Designing a minibinder against a Brevibacillus RepL domain protein

This site asks a binder to handle charged and greasy chemistry side by side. Along one target strand, arginine and glutamate lie among valine and isoleucine, while a nearby helix presents alanine, phenylalanine, glutamine and leucine. Covering nonpolar groups generally pays, but stripping water from a polar group is costly unless it finds a new partner.

The target is a plasmid replication protein RepL domain-containing protein from Brevibacillus, possibly a single domain of it: MRQFVDPDTGEVFYEEQILRRPDEIVKIFRPAGRSSKFVKIKASQKAKRRLRKLSLAEAGFLLKIAPYASEGTNLLEGDNERGQKGVPLTVKDLARVADCSYLQARKIVKAFIAERILRRVEIEGRTALAINPLYSLNGKAAEAFLLQLFKGEITEAGEDPNSE

The starting design is a minibinder of 75 residues: DDGERLVLVPVRFRVPAGQRLDRYRIDVVWESGTVERLDDVPVNLGRVSAPRDPNVRAVVDMGAGPVRAIRVRVD

This is the structural model for those sequences.
């Protein structure tokens, strides 16, 4: 599958070819979507106030783990670099990702769960952590389950995680 | 911490061409017989140009009791 990068936006597309008729080929460019190279952080005044409440250590931890949030789901999962694609990251894994002690990671994760910055969810018998999309979002839009998971926080904030 | 056990459950269903995804709702049918509507579970707002099988995932609190079924409803 060939890739095309929009030179103005940096957005990745996959080129597909289909036969519309035996003698006619149409090229279709479909957004890649799945392989985002960045994670969005909202810049609204409400977002600035939420982030200001974090300590520097907490903000640094969040920034370091956010790239491991899967597109649309924000589930913290391993990547292909270590043969862990789709495998939920443990607190020990998050300590390694954030380059901090296990005790510090455990303390921060516990605080983030209490503050609803993270929530636990079970997937096929495994425990995973999802990042609240009001803080960061990987991808164009949060999937429905992610919005459901943080419905209370989104409603209370009065802010759409999918908008700017 | 309060007996809560959130489980991500895949829900698959077929959407006819021309139908809007936002008309679909998901219910949890508990073994008790209680039916819980997840009316606020958002489904993509858009028309389906051809029949397809959306892969929607719902969050169910399995700590509330055993689940009999996940049901899809059209409003």
């Amino acid at each position: 599958m060939r890739q095309f990068v929009d030179p103005d936006t940096g957005e990745v597309f996959y080129e597909e070819q289909i036969l519309r008729r035996p003698d006619e080929i149409v090229k279709i460019f479909r957004p890649a979507g799945r392989s985002s190279k960045f994670v969005k952080i909202k810049a609204s005044q409400k977002a600035k106030r939420r982030l200001r409440k974090l300590s520097l250590a907490e903000a640094g931890f969040l920034l370091k783990i956010a790239p491991y949030a899967s597109e649309g789901t924000n589930l913290l999962e391993g990547d292909n670099e270590r043969g862990q694609k789709g495998v939920p990251l443990t607190v020990k894994d998050l300590a390694r990702v954030a380059d901090c002690s296990y005790l510090q990671a455990r303390k921060i994760v516990k605080a983030f769960i209490a503050e609803r910055i993270l929530r636990r969810v079970e997937i096929e018998g495994r425990t995973a952590l999802a990042i609240n999309p009001l803080y960061s979002l990987n991808g164009k839009a949060a999937e429905a389950f992610l919005l459901q998971l943080f419905k209370g926080e989104i409603t209370e904030a009065g802010e759409d995680p999918n908008s700017e | 911490d309060d007996g809560e056990r959130l489980v991500l459950v895949p829900v698959r269903f077929r959407v006819p061409a021309g139908q809007r995804l936002d008309r679909y709702r998901i219910d949890v049918v508990w073994e008790s017989g209680t039916v819980e509507r997840l009316d606020d579970v958002p489904v993509n707002l858009g028309r389906v140009s051809a029949p397809r099988d959306p892969n929607v995932r719902a969050v169910v609190d399995m700590g509330a009791g055993p689940v009999r079924a996940i049901r899809v409803r059209v409003d």

All structures and outcomes here are computed predictions, not laboratory measurements. Every mutation is in the binder, and each variant is compared with the parent sequence, meaning the best design up to that point.

Q: Binder R5, in a loop, forms a salt bridge with target E122. With R5H, is predicted binding tightened or loosened?

A: Loosened, by the look of it, so R5 stays. The variant cannot be placed on the target with confidence. Histidine is shorter than arginine and mostly uncharged, so it probably cannot maintain the salt bridge.

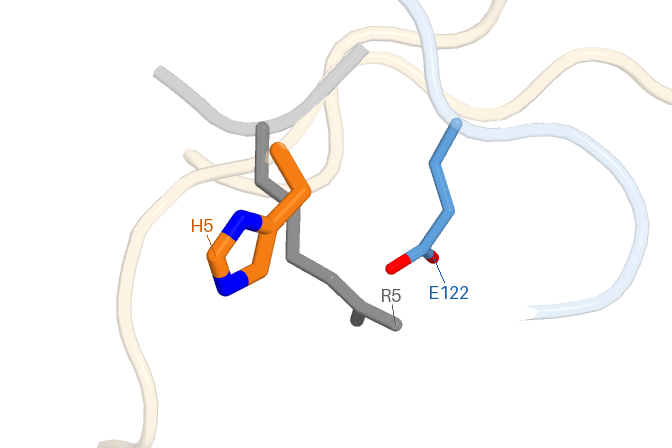
R5H beside target E122, overlaid on the parent's pose, with the old side chain gray, the new one orange and the target blue. Throughout, dashed lines are the polar contacts of just the one model drawn; the text goes by what most predictions agree on, which may be fewer bonds.

Q: Binder V7, in the first strand, rests against target E122. Which direction does the predicted affinity move with V7K?

A: Downward, and valine is kept. No reliable pose emerges, although a lysine near a glutamate looks attractive on paper. Valine's branched side chain favors a strand conformation, which may matter more here than an extra charge.

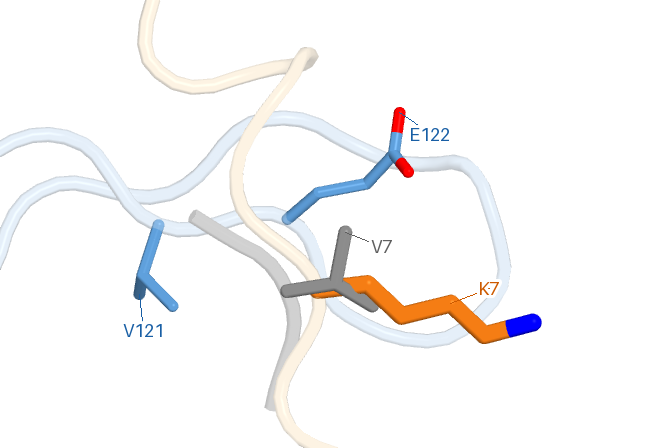
V7K on the parent's pose, with target V121 and E122.

Q: Binder L8, also in the first strand, makes a backbone hydrogen bond with target E122 and nestles against target I123 and F145. Up, down or flat: how does L8F affect modelled binding?

A: Down, leaving the parent sequence unchanged. The binder's position becomes uncertain. Phenylalanine is still hydrophobic, so the likely trouble is fitting a large, rigid ring into the space that leucine fills.

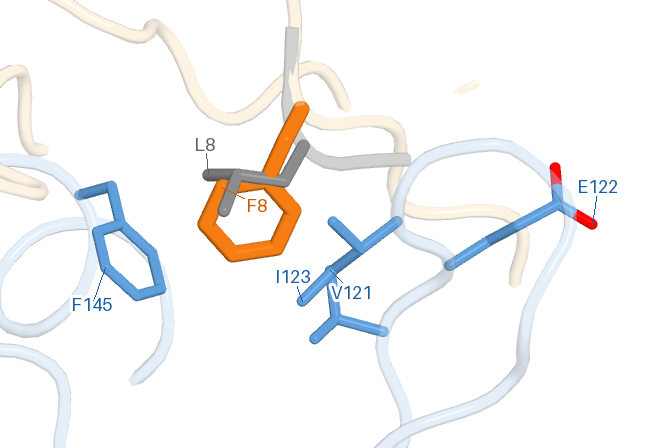
L8F on the parent's pose, with target V121, E122, I123 and F145.

Q: Binder D61, in the fifth strand, has no lasting contact with the target. If D61N were the only difference from the parent sequence, would predicted binding remain the same?

A: No, it is predicted to increase, and D61N joins the parent sequence. The binder shifts on the target, but N61 makes no steady contact either, so the contacts do not explain the gain. Removing a negative charge may help indirectly.

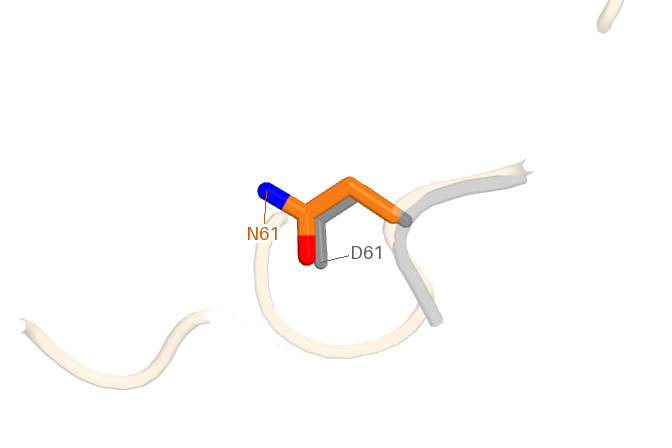
D61N, with no target residue near enough to be drawn.

Q: Binder E4, in a loop, forms a salt bridge with target R119. Is E4V predicted to be affinity-enhancing, affinity-reducing or neutral?

A: Strongly affinity-reducing in the prediction, so E4 stays. The variant has no dependable pose. Valine carries no charge to pair with the arginine, and losing that pairing is the likely cause.

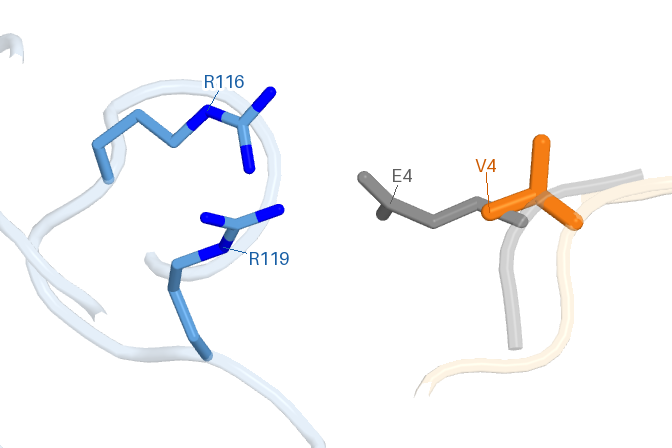
E4V on the parent's pose, with target R116 and R119.

Q: E4Y replaces the same glutamate, the partner of target R119, with an aromatic ring bearing a hydroxyl. Does modelled binding tighten or loosen?

A: It appears to loosen greatly, and glutamate is again retained. Where this variant sits is unclear. Tyrosine can hydrogen bond to arginine or stack against it, but the two results at this position suggest that the negative charge is what counts.

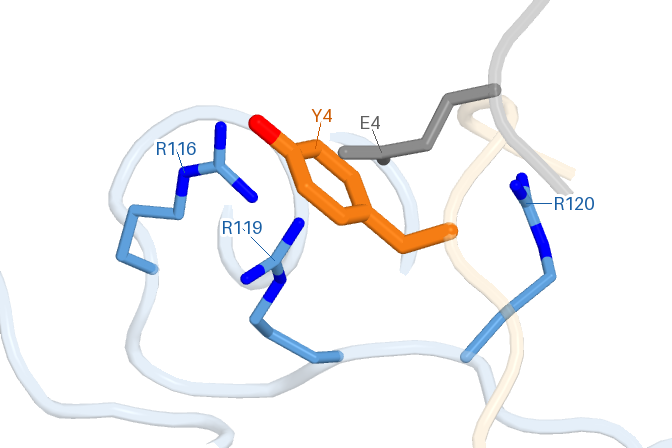
E4Y on the parent's pose, with target R116, R119 and R120.

Q: Binder L6, in the first strand, lies against target V121 and pairs its backbone with that of target E122. Which way does the expected affinity move with L6Y?

A: Sharply downward, so L6 remains. The prediction settles on no trustworthy arrangement of the two proteins. A bulky ring with a polar tip may crowd target V121 and push the paired backbones apart.

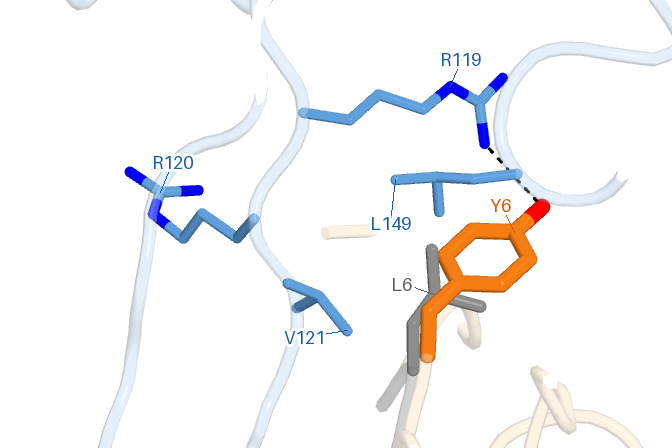
L6Y with target R119, R120, V121 and L149.

Q: L8K puts a lysine where the binder's leucine meets target I123 and F145 and bonds to the backbone of target E122. Is computed binding up, down or flat?

A: Far down, and the parent sequence keeps L8. No convincing pose is found, plausibly because a charge is costly to bury against nonpolar side chains. Together with L8F, this suggests that the position needs both hydrophobicity and a suitable shape.

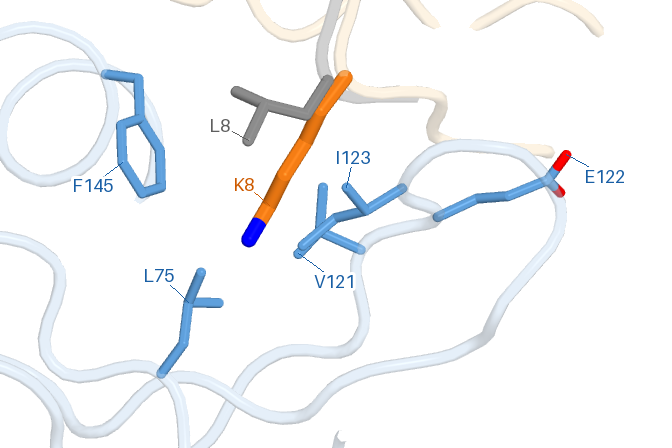
L8K on the parent's pose, with target L75, V121, E122, I123 and F145.

Q: Binder P54, in the fifth strand, does not consistently touch the target. With P54L as the only change, would predicted binding stay the same?

A: No, it is predicted to increase greatly, and P54L is carried forward alongside D61N. The pose changes, yet L54 finds no steady partner on the target. Proline restricts the backbone and lacks the amide hydrogen used in strand pairing, so replacing it may let the binder's own sheet form better.

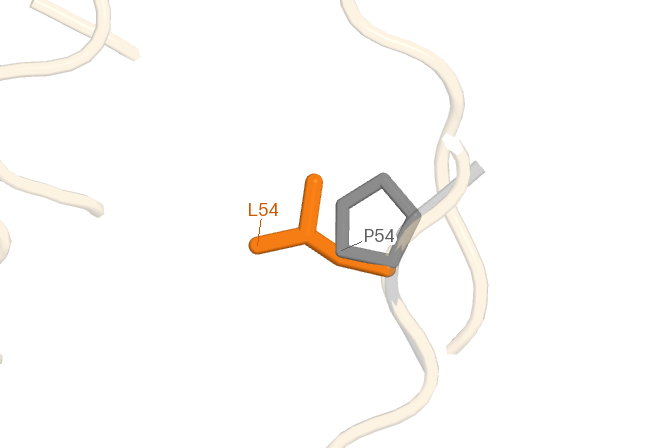
P54L with the earlier binder laid onto the variant's pose and no target residue within drawing range.

Q: Binder R14 lies further along the first strand, without a stable target contact. Does the prediction class R14L as affinity-enhancing, affinity-reducing or neutral?

A: Roughly neutral, so the mutation is not adopted. L14 also lacks a stable contact. The binder moves and its D39 comes to rest against target Q148, with no evident net benefit.

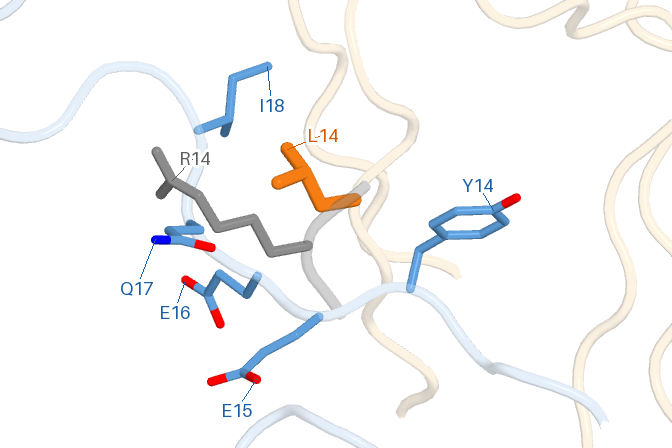
R14L with target Y14, E15, E16, Q17 and I18.

Q: L6I swaps the binder leucine that touches target V121, and bonds to the backbone of target E122, for its isomer. Is binding expected to tighten or loosen?

A: To loosen, it seems, and leucine stays. I6 preserves both contacts, but the binder shifts. Binder E4 gains a salt bridge with target R116 and binder L8 reaches target V121, while binder V59 loses a backbone hydrogen bond to target Q148. Branching closer to the backbone may force a less favorable seating despite the added contacts. As with L6Y, shape appears to matter here.

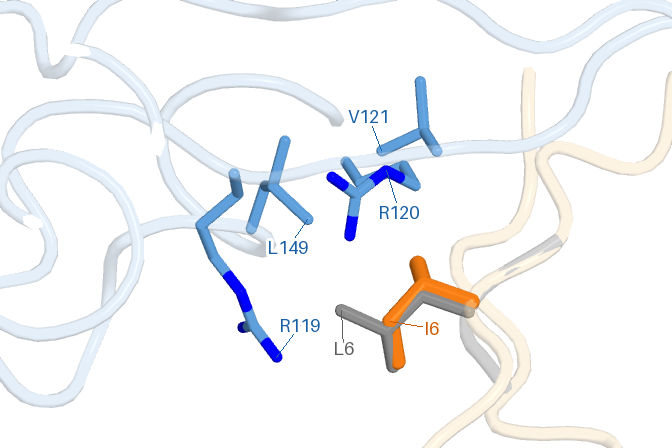
L6I with target R119, R120, V121 and L149, the earlier binder laid onto the variant's pose.

Q: Binder D39, in the third strand, only grazes A144, F145 and Q148 on the target helix. Where does the modelled affinity go with D39L?

A: Upward, and D39L enters the parent sequence. In an adjusted pose, L39 presses against target A144 and Q148, while binder V41 loses touch with target A144. Leucine probably covers the alanine's methyl group and the glutamine's carbon chain better than a short, charged aspartate can.

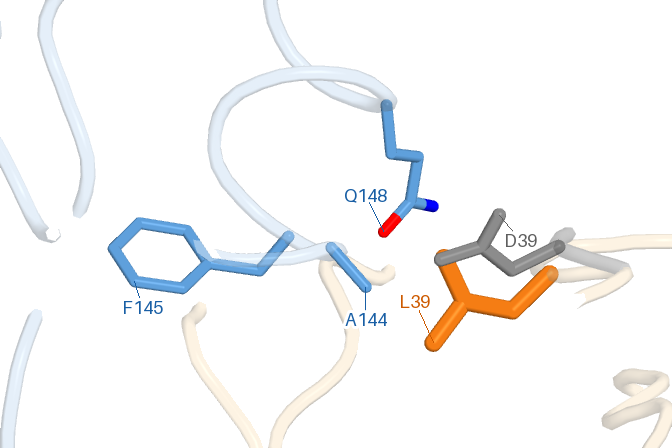
D39L with target A144, F145 and Q148, the earlier binder laid onto the variant's pose.

Q: Binder V59, in the fifth strand, sits against target F145, Q148 and L149, and its backbone hydrogen bonds to that glutamine. Up, down or flat: what does V59T do to predicted binding?

A: Down, so V59 is retained. The pose shifts, and T59 keeps the hydrogen bond but loses the packing. Threonine has nearly valine's shape with a hydroxyl in place of a methyl, which points to a need for a nonpolar side chain.

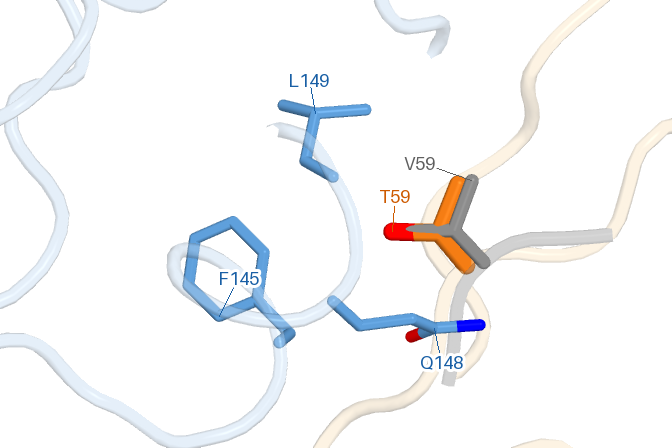
V59T with target F145, Q148 and L149.

Q: Binder L54, in the fifth strand, has no regular contact with the target. If L54E were the sole difference from the parent sequence, would computed binding remain the same?

A: Yes, about the same, and L54 stays. Glutamate makes no steady contact either. Since two such different side chains perform alike, the earlier gain probably comes from removing proline and owes little to leucine itself.

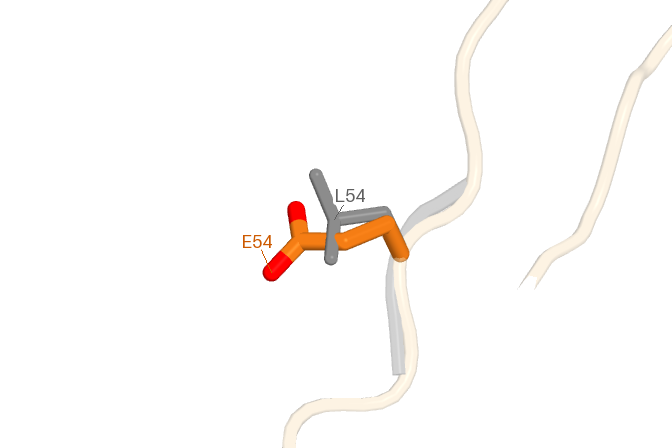
L54E with the earlier binder laid onto the variant's pose and no target residue close enough to show.

Q: Binder L39 leans on target A144 and Q148. Is L39E expected to enhance affinity, reduce it or be neutral?

A: It is expected to reduce it, so leucine is kept. E39 still touches target A144 and adds a hydrogen bond to the backbone of target F145, but no longer lies against target Q148. The new bond may not repay the cost of partly burying a charge. Both acidic residues tried here rank below leucine.

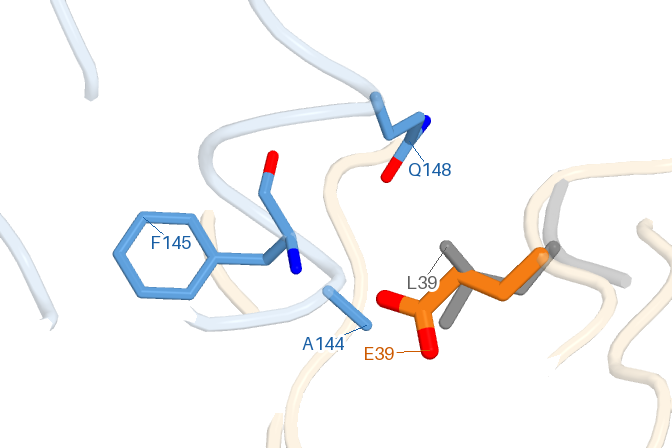
L39E with target A144, F145 and Q148.

Q: Binder L45, in the fourth strand, makes no persistent target contact. Which direction does the predicted affinity move with L45R?

A: Essentially nowhere, and the parent sequence stands. The pose moves, but R45 does not engage the target steadily either, which probably explains why the charge is tolerated.

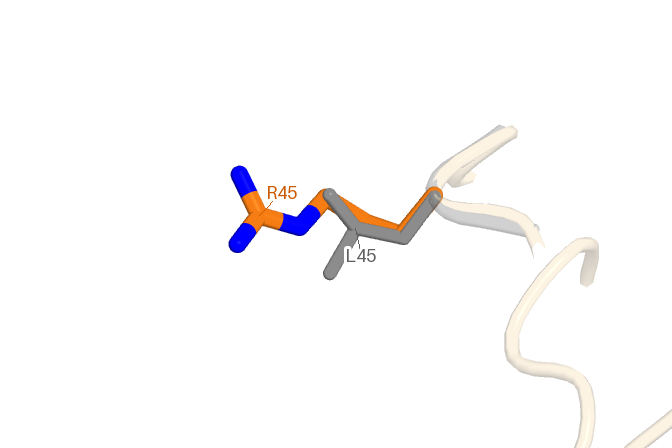
L45R with the earlier binder laid onto the variant's pose and no target residue near enough to appear.

The best design overall carries D39L/P54L/D61N, has a confidently modelled interface and is predicted to bind far better than the start: DDGERLVLVPVRFRVPAGQRLDRYRIDVVWESGTVERLLDVPVNLGRVSAPRDLNVRAVVNMGAGPVRAIRVRVD

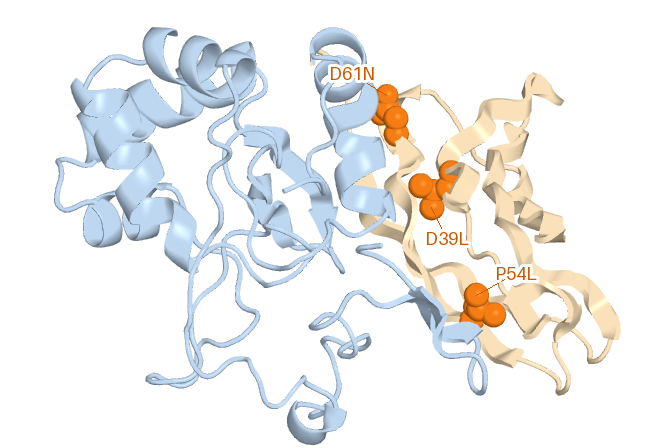
The whole final complex, with the target pale blue, the binder pale orange and the side chains of D39L/P54L/D61N as orange spheres.

The predictions favor a binder that pairs its first strand with the target backbone at E122 and supports that pairing with complementary charges. An acidic residue at binder position 4 meets target R119, and an arginine at position 5 meets target E122. Along the strand they favor leucine at 6 against target V121, valine at 7, and leucine at 8 against target I123 and F145.

Against the target helix, they favor nonpolar side chains: leucine at binder position 39 for target A144 and Q148, and valine at 59 for target F145, Q148 and L149. Binder R57 also forms a salt bridge with target E143 and touches target F145, though no variant tests it. Outside the direct contacts, asparagine is preferred to aspartate at 61, and positions 14 and 45 tolerate the mutations tried.

In the binder, the predictions argue against losing the charge at 4 or 5, aromatic rings at 6 or 8, isoleucine at 6, lysine at 7 or 8, an acid at 39, a hydroxyl at 59 and proline at 54.